The surface this nanobody covered was mostly a stretch of beta strands, with exposed aromatic side chains and basic residues nearby, on ribonuclease P protein component 1 from Sulfolobaceae. All the complexes were computer models, and every binding outcome was a prediction drawn from them, not a measurement.

Target: MRKNNFSFYDLIGGHLKIIAYSDHSLVGREGTIIYESERTIVIKDKRTFFTIIKANGIYEIDFKGQHITISGEALGGKPVKRLR

Starting nanobody: QVQLVESGGGSVQAGGSLRLSCAASGNTSSIDAYGWFRQAPGKEREGVAALLVFADLTYYADSVKGRFTVSLDNAKNTVYLQMNSLKPEDTALYYCAAVLNFIELDRGDPNSYDYWGQGTQVTVSA

The two are predicted to dock like this:
């Protein structure tokens, strides 16, 4: 599978944990990425879904055996290369 | 800002089928999820089925899995609930619900939804 940059598209199926966020009540929430747009990510934890505005936080992401902590500003917009 | 109108309820014998419709109007482009709920007399309102608009993800209560199907005609802003193999315990007032731009959604929890229809009665006789 050709990898896109973690900062961008095709993170669906990856695991995301919120490390820091503008709404502090969401810090520590984690789940499977089920949807990603230019500005948002939706994660699923059991039957609950959370919408994250990418620019508002810092996230730990596990995707395809790669692990990264990344700011949401680096995840904004359409994908570019970040897997290296 | 969203109105929801249910239709398609009625009376049917056990084993029969009904198709409920929920027509949405108003600010429908912002709807992220639809849910179907039901409430029988003397019981709490319970989640039946739900659908995320931006993803092909559906939810069904265990009591209706395999018998009920939720679907969306996004061009018509209409969500459907196909109810097959109906049982007397399915008798209830059925509600359509919607949420716009959710931050947190539990698909079976009525408190996750902001807009509600008036309901349509489904009665299943033995």
């Amino acid at each position: 599978m050709r990898k896109n940059n973690f900062s961008f598209y095709d993170l669906i199926g990856g695991h995301l944990k919120i490390i820091a966020y503008s709404d502090h009540s969401l810090v520590g929430r984690e789940g499977t990425i089920i949807y990603e747009s230019e500005r948002t990510i939706v994660i699923k934890d059991k039957r609950t879904f959370f919408t994250i505005i990418k620019a508002n936080g810092i996230y730990e992401i596990d995707f395809k055996g790669q692990h990264i902590t990344i700011s949401g500003e680096a995840l904004g917009g359409k994908p570019v290369k970040r897997l290296r | 800002q969203v109105q929801l109108v249910e239709s398609g309820g009625g009376s049917v014998q056990a084993g029969g089928s009904l198709r409920l419709s929920c027509a949405a109007s108003g600010n429908t482009s912002s709807i992220d999820a639809y849910g179907w709920f039901r409430q029988a007399p003397g019981k709490e309102r319970e989640g039946v089925a739900a659908l995320l608009v931006f993803a092909d993800l559906t939810y069904y209560a265990d009591s209706v899995k395999g018998r009920f199907t939720v679907s969306l005609d996004n061009a018509k802003n209409t969500v459907y609930l196909q109810m097959n193999s109906l049982k007397p315990e399915d008798t209830a007032l059925y509600y359509c619900a919607a949420v716009l731009n959710f931050i947190e959604l539990d698909r079976g929890d009525p408190n996750s939804y902001d807009y509600w229809g008036q309901g349509t009665q489904v009665t299943v006789s033995a």

Numbering runs sequentially along each chain, without an antibody scheme. In the starting model, the binder's CDR2 laid Leu52 on target Phe49, Phe54 on Tyr35 and Val42, and Leu57 on Ile34 and Phe49. CDR3, from Phe102 to Arg107, ran along the target's Arg47 to Thr51 segment. Each step made one or more replacements in the best design so far, the incumbent.

The first step, D106Y, was expected to reduce affinity sharply. The binder's Asp106 had packed against target Arg47 and formed a salt bridge with it. Tyrosine is bulkier and uncharged, so losing that pairing was a plausible cause, although the variant gave no reliable pose to inspect.

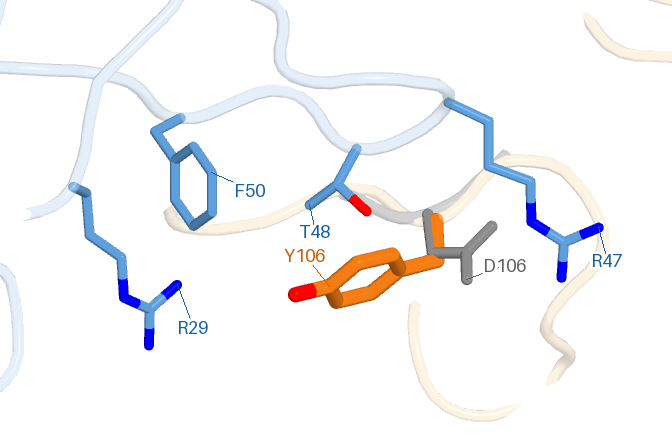
D106Y overlaid on the incumbent's pose near Arg47 and Thr48, with the old side chain gray, the new one orange and target residues blue. In every panel, a dashed line is a polar contact in that particular model; the text follows the consensus of the predictions, so the two can differ.

D56N was predicted to be harmless but no advance. Neither aspartate nor asparagine at this CDR2 position kept steady contact with the target, which fitted the indifference to charge. The incumbent stayed.

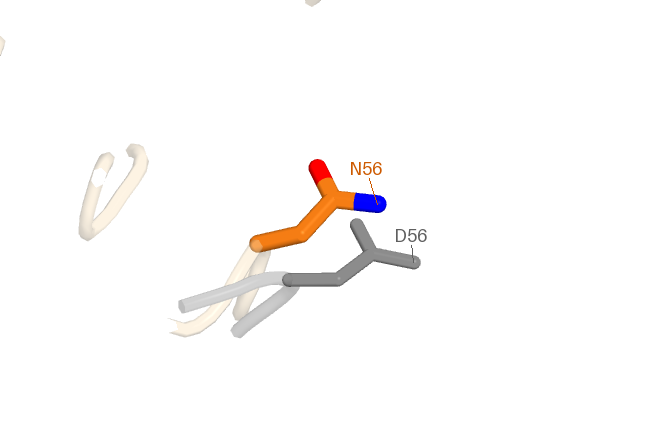
D56N, with no target residue close enough to draw.

With I103T, the modelled interface deteriorated. Both residues made the same CDR3 backbone hydrogen bond to target Thr51, so the contacts did not explain the decline. Threonine keeps isoleucine's branching but is smaller and polar, and the position may have preferred a nonpolar side chain.

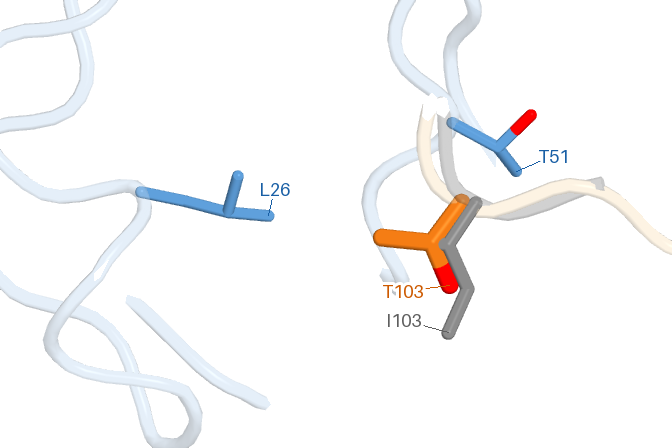
I103T beside target Leu26 and Thr51.

D109S was expected neither to help nor to hurt, and was not kept. The binder's Asp109 only grazed target Arg47, as did serine, so this acid apparently contributed little.

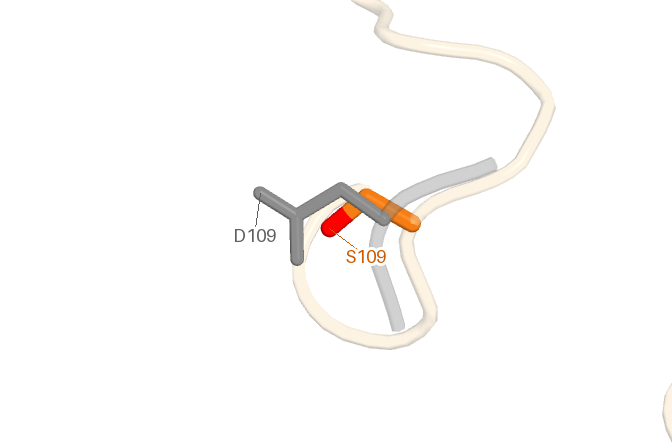
D109S, with no target residue within drawing range.

L105T was predicted to be very harmful. Leu105 in CDR3 had made a backbone hydrogen bond with target Phe49, and the variant could not be placed with confidence. Threonine could in principle make that bond too, which suggested that leucine's shape or hydrophobicity supported the loop.

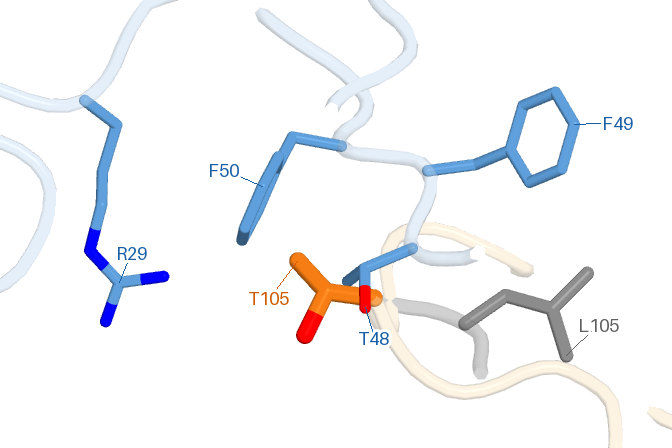
L105T on the incumbent's pose, near target Thr48, Phe49 and Phe50.

Next came F102S+L105T+G108W, which was expected to hurt badly. The binder's Phe102 had packed on target Val42 and Phe49 and hydrogen bonded to Thr51 through backbone, while Gly108 had brushed Arg47. No dependable pose emerged. Since L105T alone had already done great damage, the other two replacements could not be judged.

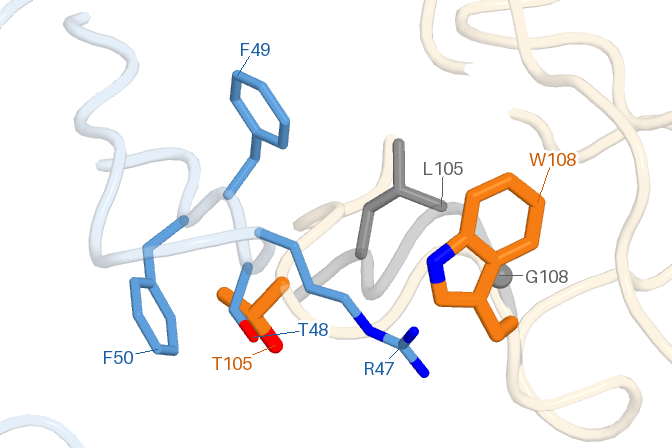
L105T and G108W on the incumbent's pose, near target Arg47 and Phe49.

F102Y was expected to cut affinity severely. It added only a hydroxyl to the binder ring lying against target Val42 and Phe49, yet left no convincing pose. That nonpolar patch may have lacked the room or the hydrogen bond partner that a hydroxyl needs.

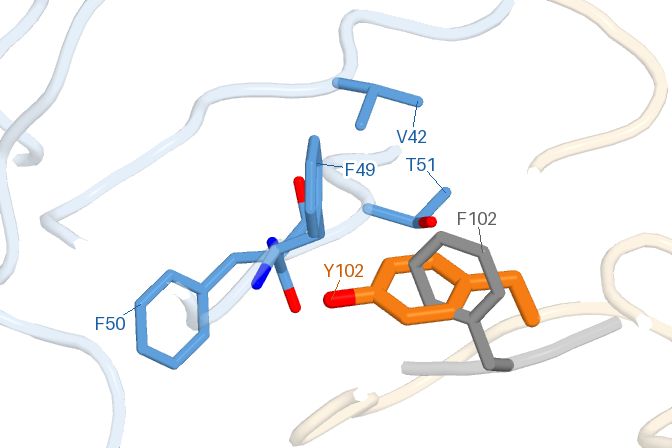
F102Y on the incumbent's pose, near target Val42, Phe49 and Thr51.

The modelled interface improved with T58A+N111K, which became the incumbent. Neither position, in CDR2 and CDR3 respectively, touched the target steadily before or after. Elsewhere, the binder's Ala55 gained packing on target Tyr35 and its Tyr59 on Lys44 and Phe49, while Phe102 lost contact with Val42. The benefit looked indirect, perhaps a resettling of CDR2, and could not be assigned to either replacement.

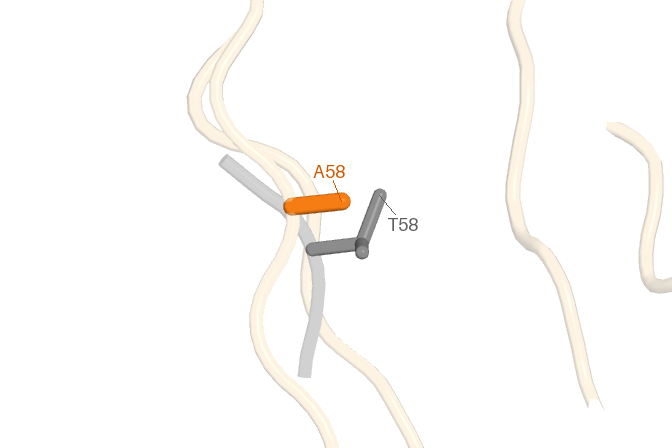
T58A, with no target residue near enough to show.

I31V+I103V+G108M was predicted to be harmful. Position 31, in CDR1, had no steady target contact either way, and Val103 kept the backbone bond to target Thr51. Met108 packed on target Arg47, which glycine had hardly reached, so added contact did not ensure a better design. Methionine might have restricted the loop, but no single cause was isolated.

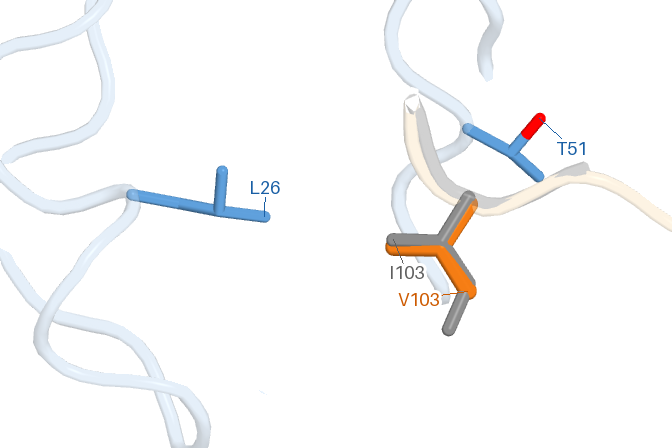
I103V next to target Leu26 and Thr51.

For D106W+G108W, the modelled interface deteriorated drastically. Two large rings replaced the binder's salt bridge partner for target Arg47 and a nearby glycine, and no trustworthy pose remained. Lost charge pairing and crowding were both plausible causes.

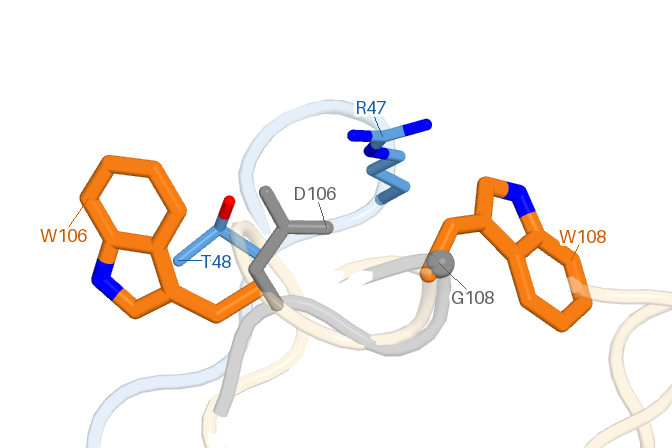
D106W and G108W on the incumbent's pose, near target Arg47 and Thr48.

Y59G was expected to reduce affinity. The binder's Tyr59 had packed on target Lys44 and Phe49, whereas glycine made no steady contact. Its neighbours shifted too: Leu57 traded target Ile34 for Phe49, Ala55 left Tyr35, and Arg107 lost a hydrogen bond to the backbone of target Lys46. The ring seemed both to cover the target and to hold nearby residues in place.

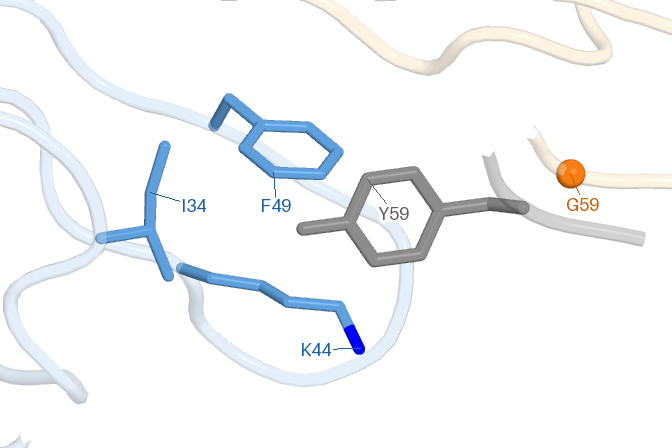
Y59G with target Ile34, Lys44 and Phe49.

A large loss of affinity was predicted for F54S+F102T. Small polar side chains replaced two binder rings, Phe54 on target Tyr35 and Val42, and Phe102 on Phe49. The pose became uncertain, probably because so much hydrophobic packing had gone, though the two shares could not be separated.

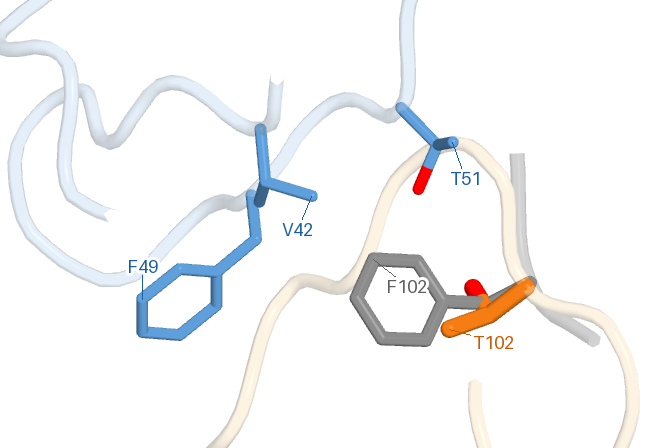
F102T on the incumbent's pose, near target Val42, Phe49 and Thr51.

I31V+I103V+E104R was expected to enhance affinity, and all three replacements were carried forward. Val31 remained without steady contact and Val103 kept its bond to target Thr51. The binder's Arg104 packed on target Thr48 and Phe50 as glutamate had, but exchanged a salt bridge with Arg29 for a close like charge, so the contacts offered no obvious reason for the gain. The same two valines had lost ground alongside G108M, which suggested that E104R helped, that G108M had hurt, or both.

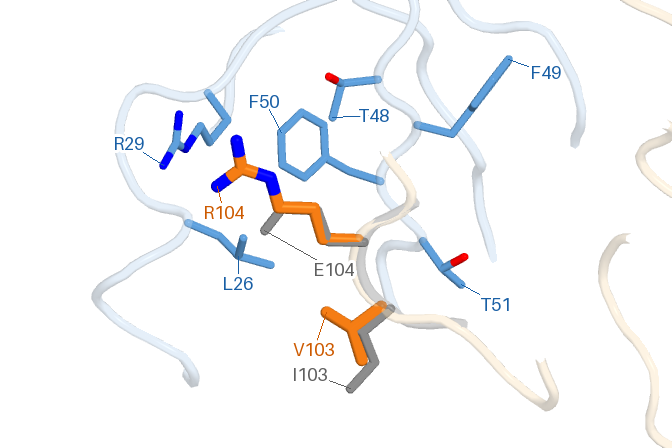
E104R and I103V near target Leu26, Arg29, Thr48, Phe50 and Thr51.

L52T+D106M+D109E was predicted to do serious harm. The binder's Leu52 had packed on target Phe49, Asp106 had paired with Arg47, and Asp109 had only skimmed that arginine. The variant had no credible pose. The replacements were confounded, but this again fitted a need for Asp106, and an acid at 109 did not rescue the design.

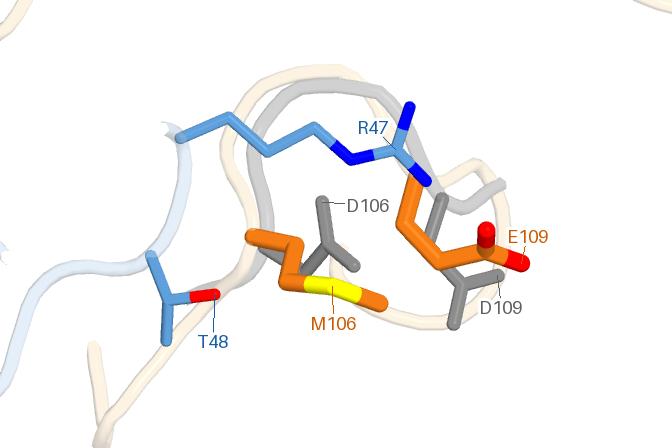
D106M and D109E on the incumbent's pose, near target Arg47 and Thr48.

R107W was predicted to be helpful and became the incumbent. By then the binder's Arg107 made a backbone hydrogen bond with target Arg47 and packed on Arg47 and Phe49, and tryptophan preserved all of this. Its broad, neutral ring probably fitted those side chains better while removing positive charge from a basic neighbourhood.

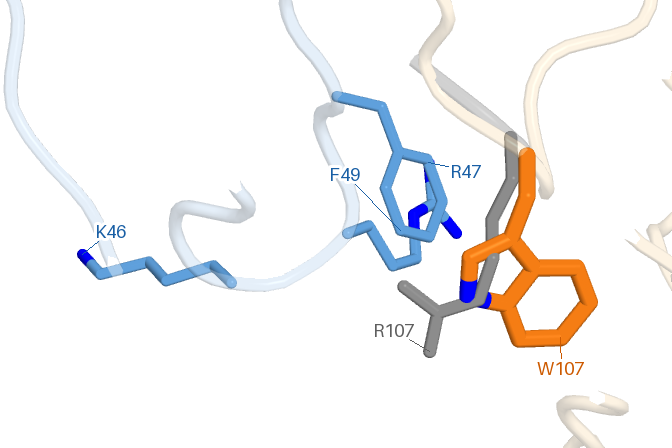
R107W with target Lys46, Arg47 and Phe49.

F102Q was expected to hurt a great deal. The binder's phenylalanine had packed on target Phe49 and made a backbone hydrogen bond to Thr51, but glutamine only just reached Thr51. Together with F102Y, this pointed to a need for a wholly nonpolar ring.

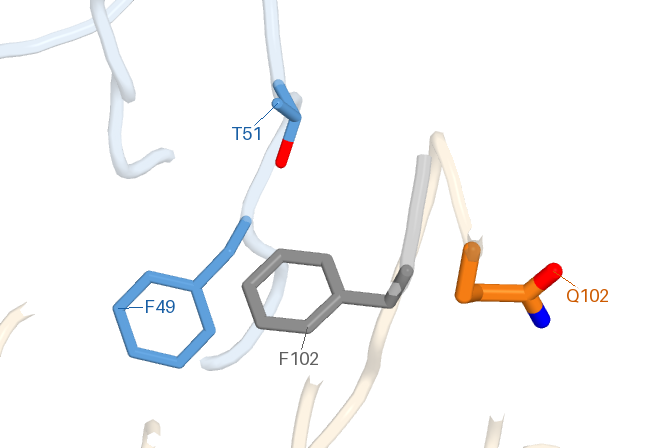
F102Q beside target Phe49 and Thr51.

Under R104D+G108Y, the modelled interface deteriorated steeply. The binder's Asp104 escaped the like charge of target Arg29 but formed no salt bridge, and it lost Thr48 while keeping Phe50. Tyr108 packed on target Arg47. Aspartate may have been too short, or tyrosine too bulky where glycine had been; the pair could not distinguish these.

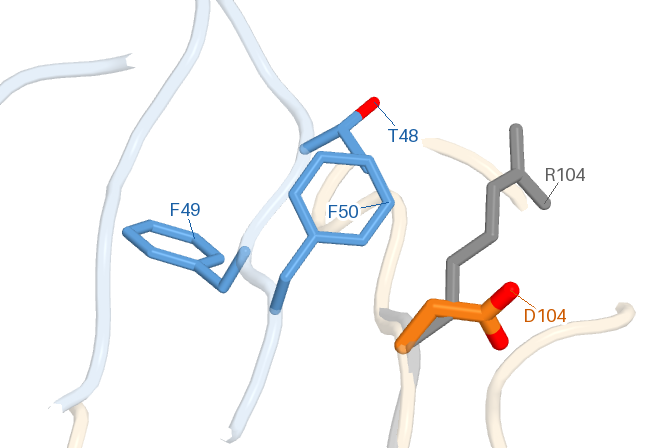
R104D near target Thr48, Phe49 and Phe50.

F102T+R104Q+L105A was expected to reduce affinity greatly. In the incumbent, Phe102 and Leu105 both packed on target Phe49 and made backbone hydrogen bonds to the strand, while Arg104 lay on Thr48 and Phe50. No pose could be trusted afterwards. Stripping hydrophobic cover from Phe49 was a likely cause, though no replacement could be blamed individually.

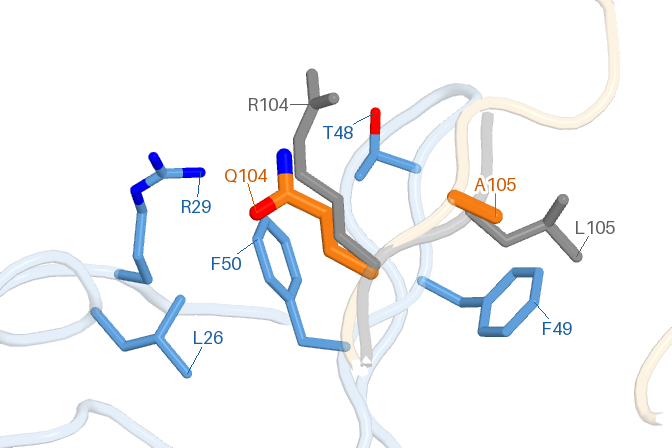
R104Q and L105A on the incumbent's pose, near target Arg29, Thr48, Phe49 and Phe50.

The best design overall therefore carried I31V+T58A+I103V+E104R+R107W+N111K. It was predicted to be far better than the start, with a confidently modelled interface.

Final nanobody: QVQLVESGGGSVQAGGSLRLSCAASGNTSSVDAYGWFRQAPGKEREGVAALLVFADLAYYADSVKGRFTVSLDNAKNTVYLQMNSLKPEDTALYYCAAVLNFVRLDWGDPKSYDYWGQGTQVTVSA

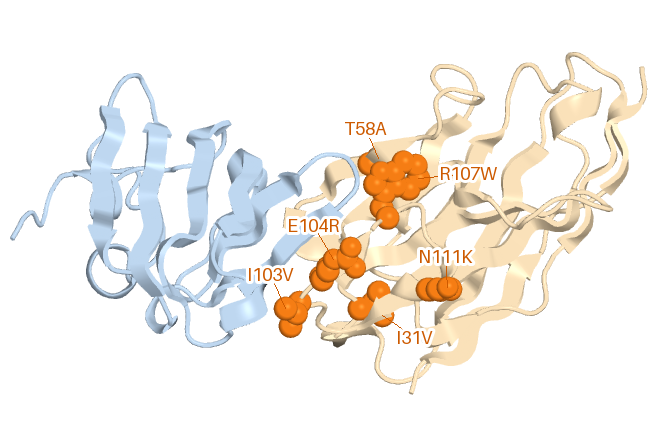
The whole final complex, with the target pale blue, the binder pale orange and side chains that differ from the start as orange spheres.

For this target, the predictions favored a CDR3 hydrogen bonded along the backbone of Arg47, Phe49 and Thr51, with hydrophobic side chains gathered around Phe49. On the binder, that meant phenylalanine at 102, leucine at 105 and tryptophan at 107, joined by Tyr59 from CDR2. Leu52 and Phe54 also covered the target's nonpolar patch, although neither was tested alone. The models preferred aspartate at 106 facing target Arg47 and a nonpolar branched residue at 103. A long side chain at 104 suited target Thr48 and Phe50, even an arginine close to Arg29.

They argued against polar replacements at binder positions 102, 103 and 105, removing the ring at 59, and giving up the acid at 106. Bulk at 108 appeared only in losing combinations, leaving glycine the safer choice, while 56 and 109 each tolerated a small neutral residue.